# Interface mutations in a minibinder against a DUF2141 protein

The starting design is a helical minibinder of 76 residues, modelled against a DUF2141 domain-containing protein from Cyclobacteriaceae.

Target sequence: MKTTIVLLLMALLFAADQSSSKLTLKVTGVRNDKGVVRALLFKGETGFPDDPAKAIRNASVKISGTQAEIVFDDIQPGTYAISVFHDSENSGKLRTNFLGIPRDGYGFSNNSMGTFGPPSFKDASFQITAGQNTHIIKLRH

Starting design: SEEARRRAERMVELGIRAIDEEDAGPGAPEYRRRLARLLREVRSGSRSLEAITREFEEIRRIYRRIFPFFNPDAEQ

Backbone model:
Amino acid sequence: MKTTIVLLLMALLFAADQSSSKLTLKVTGVRNDKGVVRALLFKGETGFPDDPAKAIRNASVKISGTQAEIVFDDIQPGTYAISVFHDSENSGKLRTNFLGIPRDGYGFSNNSMGTFGPPSFKDASFQITAGQNTHIIKLRH
Amino acid sequence: SEEARRRAERMVELGIRAIDEEDAGPGAPEYRRRLARLLREVRSGSRSLEAITREFEEIRRIYRRIFPFFNPDAEQ
């Protein structure tokens, strides 16, 4: 009786923890450790990839070696997309050249990219499920 | 005027350098070919400078949409 009740209570606590979604975003291929990596997390297509006001999360993290790691807690299960870049000057923006091409690393979820434009939300989208989720983005240069 | 032509030529040359300096995405070979064509056209006079400038700015707008983190109006 008591052992069964303890096992049921532990299962309920474990189930509650698994129903809370967490996303660990690993960003690789960062060229140096200057500045920060900035990420936008979008739920659905609205504003992706370029409107920070439509992102549900906006995060900036320090770089360790050539990598950065961002943890998003309390994410609802669903379909999401990510934009990231290396802000090497800590300016709040991605450095660009005369044509508007990035001078620092950038990327999108699924390592997606359009041939003649930005990736679509569909190509960049991935699922966050209850419990732990990991997504890896290798920066383009 | 010749001054306008030389400015347009330098603009297109800078665009070609900008593509060559960085990873300009998977469409880069096509955009580079378009810029190389614009450069030949500005040098030969085979198209109006207005048309050349308009196509150059179209390519620039495409790149600014590919890379949303450089939008000046989105910076604080």

Helices 1 and 3 of the binder enclose a target loop bearing Phe98, Leu99 and Ile101. The loop after helix 1 reaches the target's Thr115 and His141, while the tail after helix 3 lays Phe69 against target strand residues Ser83 to Phe85. All structures and outcomes described here are computed, not measured.

## 1. E22N

The predicted verdict on E22N is essentially unchanged binding. In the binder's first loop, Glu22 rests against the target's Ile101 and Arg103, whereas the shorter, neutral asparagine hydrogen-bonds to target Asn97. One interaction may offset the other, and the starting design is kept.

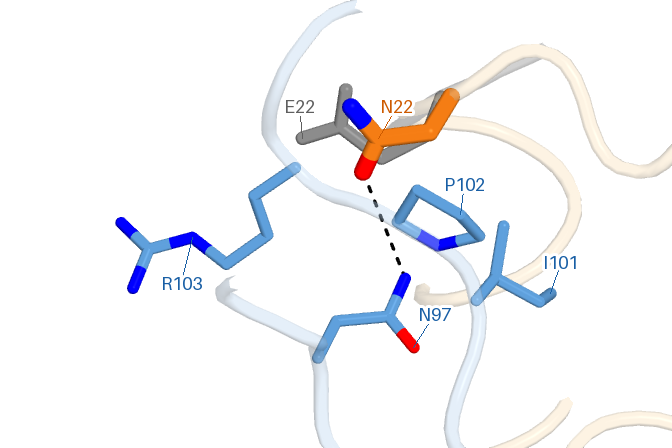
E22N, with the old side chain in gray, the new in orange, and target Asn97, Ile101, Pro102 and Arg103 in blue. Dashes in these pictures mark polar contacts in a single prediction; only those that persist from model to model count as bonds in the text.

## 2. I19Y, E30I and A74V

The I19Y, E30I and A74V variant is expected to bind far worse. Ile19 of helix 1 contacts target Leu99 and Ile101, Glu30 of helix 2 meets target Phe116, and Ala74 in the tail has no stable partner. Tyrosine might crowd the target loop, but the variant cannot be placed reliably, so the cause is unresolved.

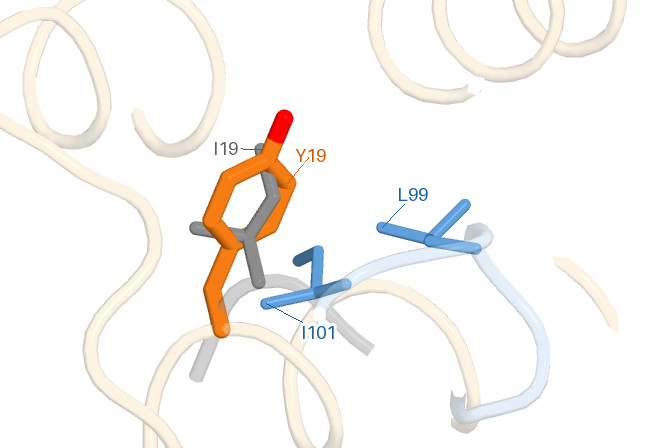
I19Y beside target Leu99 and Ile101.

## 3. P68S

P68S is predicted to make little difference to binding and is not retained. Serine gives up this tail proline's contacts with target Pro49 and Asp50. The binder's Phe69 takes them over and its Phe70 settles against target Leu94, which may compensate.

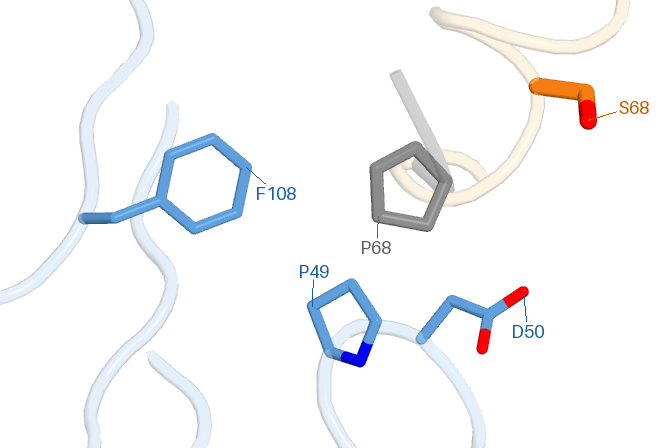
P68S with target Pro49, Asp50 and Phe108.

## 4. A24M and Y31I

Under A24M and Y31I, computed affinity falls steeply. The small loop residue Ala24 sits against target Ile101, and Tyr31 of helix 2 touches target Phe116 and hydrogen-bonds to its backbone. Methionine needs more room and isoleucine lacks the hydroxyl; either could explain why no dependable binding mode emerges.

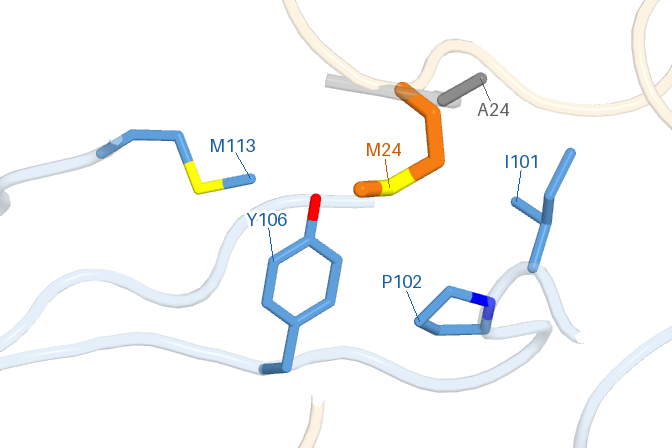
A24M among target Ile101, Pro102, Tyr106 and Met113.

## 5. F67Y, F69V and F70Y

For F67Y, F69V and F70Y, the modelled verdict is similar binding, and none is kept. Tyr67 stays against target Pro102 and Tyr106. Val69 only grazes the target's Phe85, but Tyr70 lies against target Arg38, Leu40 and Phe85 and hydrogen-bonds to Asn58. One aromatic ring in the tail appears to stand in for another.

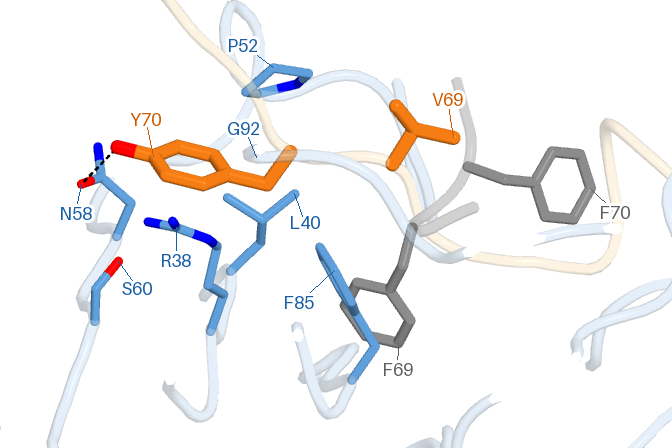
F70Y and F69V near target Arg38, Leu40, Asn58 and Phe85, with the old binder laid onto the new pose.

## 6. E22K and I66E

The E22K and I66E variant is predicted to bind much more weakly, and its placement is uncertain. Lysine brings positive charge to a position beside target Arg103. Glutamate replaces a helix 3 isoleucine that touches the nonpolar target residues Met113, Gly117 and Pro118. Both charges are plausibly mismatched.

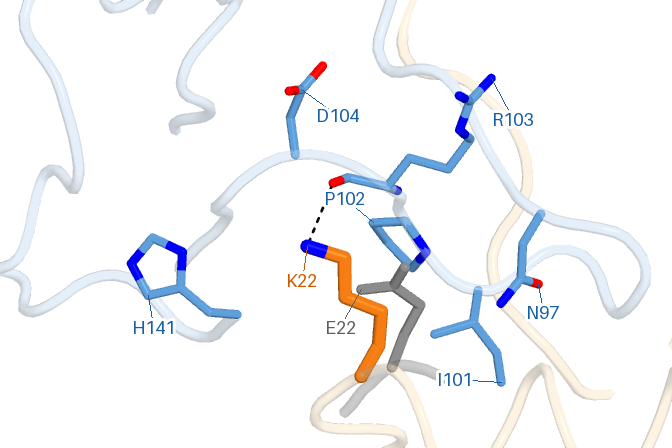
E22K near target Ile101, Arg103 and Asp104.

## 7. D23M

D23M is expected to impair binding. In the binder's first loop, Asp23 forms a salt bridge with target Arg140 and a backbone hydrogen bond with His141. Methionine cannot supply the charge, a possible reason for the decline, although its own contacts cannot be established.

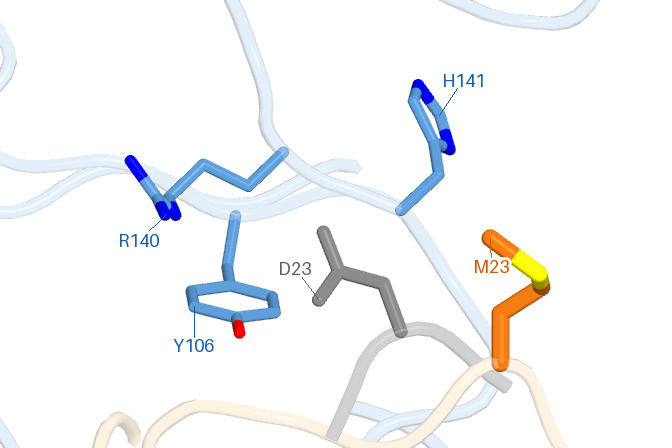
D23M with target Tyr106, Arg140 and His141.

## 8. L14N, F56I and R60N

With L14N, F56I and R60N, modelled affinity drops sharply and no credible complex is found. Leu14 of helix 1 and Phe56 of helix 3 both contact target Phe98, whose backbone accepts a hydrogen bond from the binder's Arg60. Short, polar asparagines probably offer neither the hydrophobic cover nor the reach, though no mutation is tested alone.

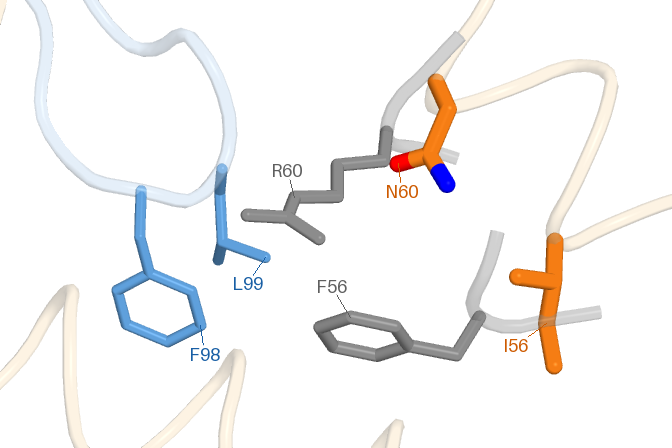
R60N and F56I beside target Phe98 and Leu99.

## 9. A18S and F56V

The computed verdict on A18S and F56V is improved binding, making this the best design so far. Ser18 of helix 1 preserves alanine's backbone hydrogen bond to target Asn97 and its contact with Leu99. Val56 still touches target Phe98 but no longer Leu99. Less bulk may let the target loop seat more comfortably, but the contacts do not explain the gain.

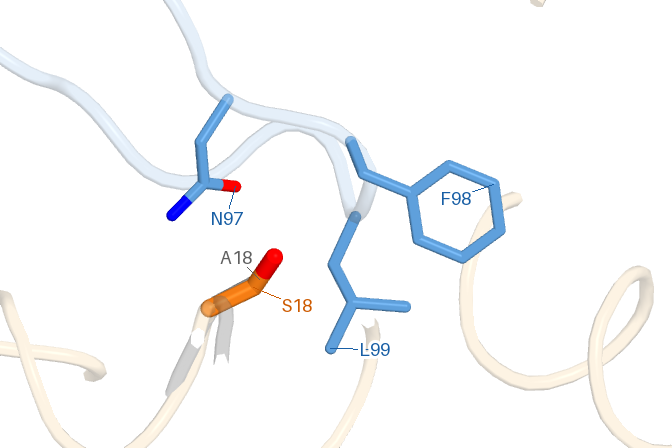
A18S with target Asn97, Phe98 and Leu99.

## 10. F70H

The F70H variant is predicted to bind about equally well and is set aside. By now Phe70 lies against target Arg38, Leu40, Pro52 and Phe85, whereas the more polar histidine finds no lasting partner. These contacts seem to contribute little in this design.

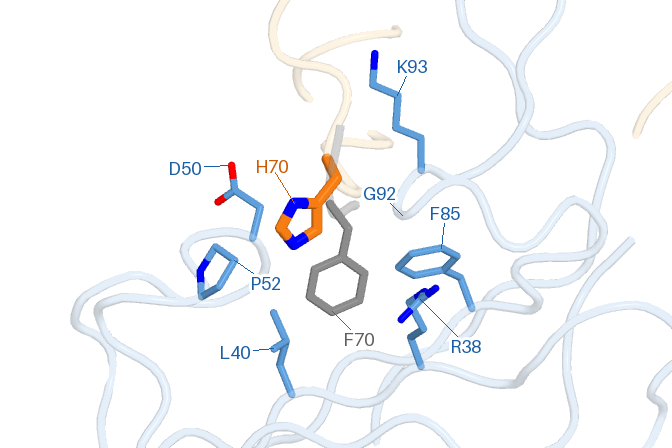
F70H near target Arg38, Leu40, Pro52 and Phe85.

## 11. R5L, I66R and F67Y

Together, R5L, I66R and F67Y improve predicted binding, and all are carried forward. Position 5 of helix 1 remains outside the interface. Arg66 touches target Phe116 and Gly117 as isoleucine did, and Tyr67 keeps target Pro102, Tyr106 and Met113 while releasing Ile101. A salt bridge forms from Glu22 to target Arg103 as that from Asp23 to target Arg140 disappears. The gain cannot be assigned to one mutation.

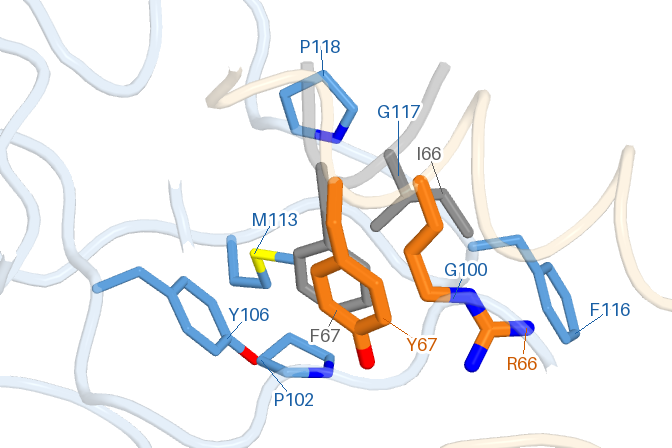
F67Y and I66R among target Pro102, Tyr106, Met113 and Phe116.

## 12. P68S

Under P68S, computed affinity now rises, giving a new best design so far. Serine only brushes target Asp50 and Pro118, against which proline rested, while the binder's Arg66 gains hydrogen bonds to the backbone of target Gly114 and Thr115. A freer tail may allow arginine to reach them, which would explain the neutral result when position 66 was isoleucine.

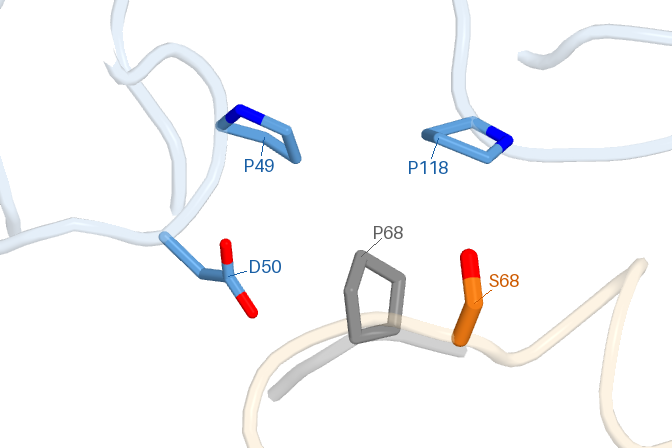
P68S with target Pro49, Asp50 and Pro118.

## 13. R66V and D73E

The predicted verdict on R66V and D73E is greatly reduced binding. Valine touches target Phe116 and Gly117, but its side chain cannot hydrogen-bond to Gly114 or Thr115. In the tail, Glu73 loses only a faint contact with target Lys93, so position 66 is the likelier cause.

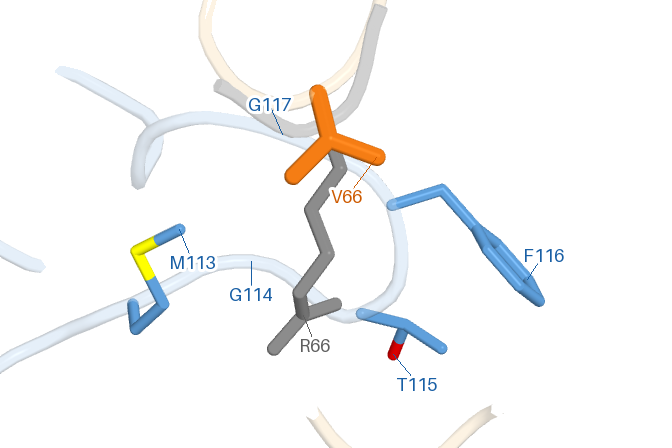
R66V beside the target loop from Met113 to Gly117.

## 14. L14W and F70S

The L14W and F70S variant binds far worse in prediction, with no trustworthy orientation. Tryptophan may be too large beside target Phe98. Serine removes a ring that now covers target Asp50 and Ser83 to Phe85. That ring may matter more than when histidine was tolerated, but the two effects cannot be separated.

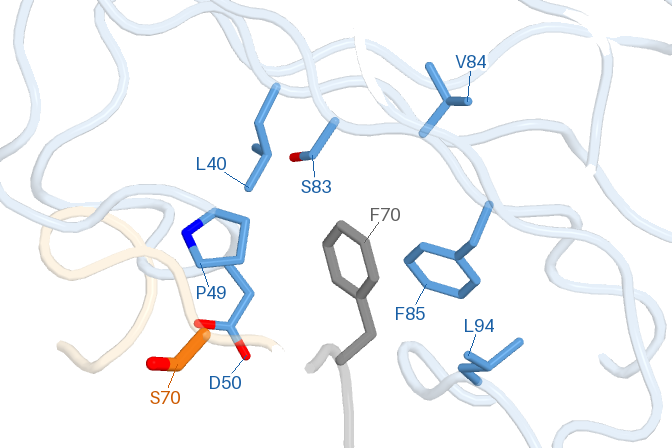
F70S near target Asp50, Phe85 and Leu94, with the variant laid onto the earlier design's pose.

## 15. D23N, R65E and Y67R

D23N, R65E and Y67R are expected to impair binding severely, and the new contacts are indeterminate. Beforehand, Asp23 touches target His141, Arg65 of helix 3 skims target Phe116 to Pro118, and Tyr67 nestles among target Ile101, Pro102, Tyr106 and Met113. A charge in this largely hydrophobic patch is one plausible cause.

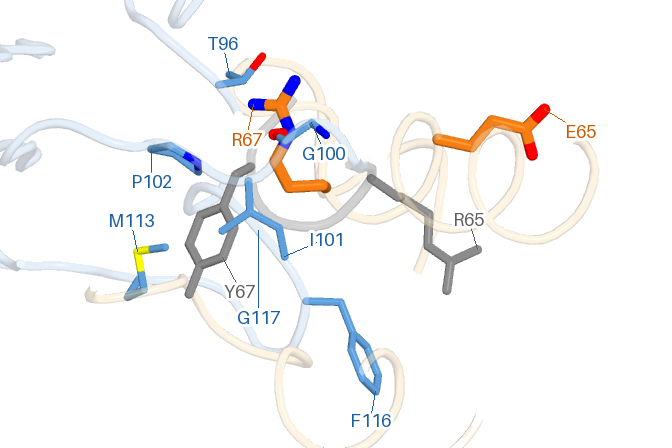
Y67R and R65E near target Ile101, Pro102, Met113 and Phe116.

## 16. R65Q, F69I and F70V

Under R65Q, F69I and F70V, modelled affinity moves far downward. Position 65 stays peripheral. Ile69 retains target Tyr106 and Phe108 and gains Phe85, but loses Asp50, Leu94, Met113 and Pro118, while Val70 makes only glancing contacts. The binder's Arg66 also loses its hydrogen bonds, suggesting that the rings help position the whole segment.

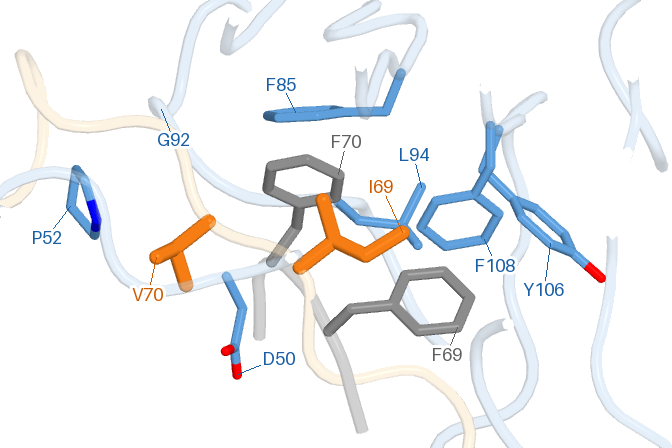
F69I and F70V among target Asp50, Phe85, Leu94, Tyr106 and Phe108.

## 17. R66I

The computed verdict on R66I is much weaker binding. Like valine, isoleucine touches target Phe116 and Gly117 but forfeits Met113 and the hydrogen bonds to Gly114 and Thr115. This single reversion isolates the value of Arg66, probably as a long hydrogen-bond donor to the target backbone.

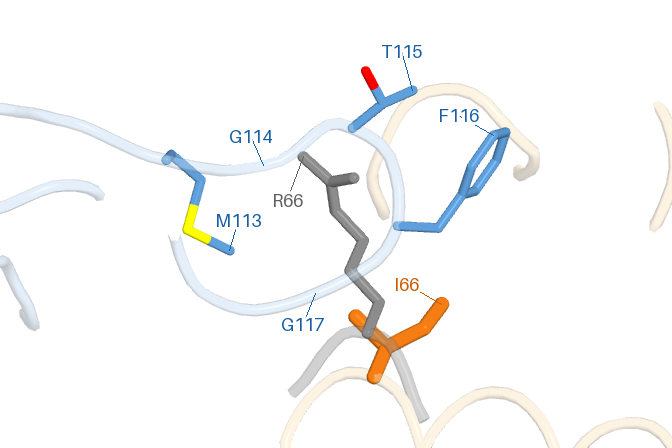
R66I with target Met113, Gly114, Thr115, Phe116 and Gly117.

## The final design and the target's preferences

The best design overall is variant 12, which carries R5L, A18S, F56V, I66R, F67Y and P68S. It is predicted to bind far better than the starting design, and its interface is modelled with confidence.

Final design: SEEALRRAERMVELGIRSIDEEDAGPGAPEYRRRLARLLREVRSGSRSLEAITREVEEIRRIYRRRYSFFNPDAEQ

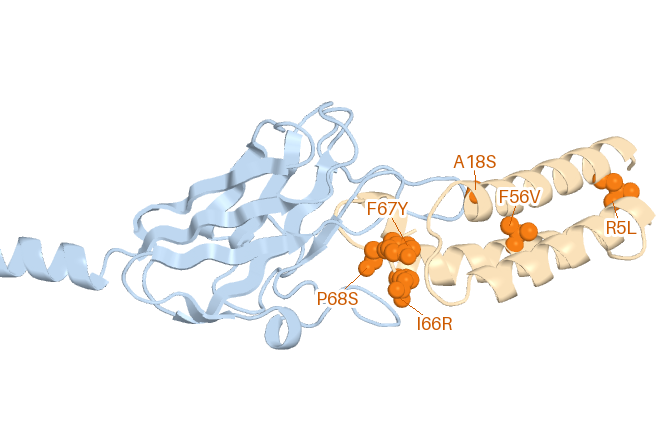
The final complex, with the target in pale blue, the binder in pale orange and the mutated side chains as orange spheres.

The predictions favor a binder that surrounds target Phe98 and Leu99 with hydrophobic side chains, here Met11, Leu14, Ile19, Val56, Ile59 and Tyr63, supported by a small residue at 18 and a hydrogen bond from Arg60. The clearest preference is for Arg66, accompanied by Ser68, facing the backbone of target Gly114 and Thr115. In the tail, they favor aromatic rings at 67, 69 and 70, covering target Pro102, Tyr106, Phe108 and Phe85, although earlier designs tolerate substitution at 69 and 70.

They disfavor aliphatic replacements for Arg66, methionine at 23, and shrinking both tail phenylalanines at once. On the less direct evidence of combined mutations, which also underlies that last point, they argue against extra bulk at 14, 19 or 24 and positive charge at 22 or 67.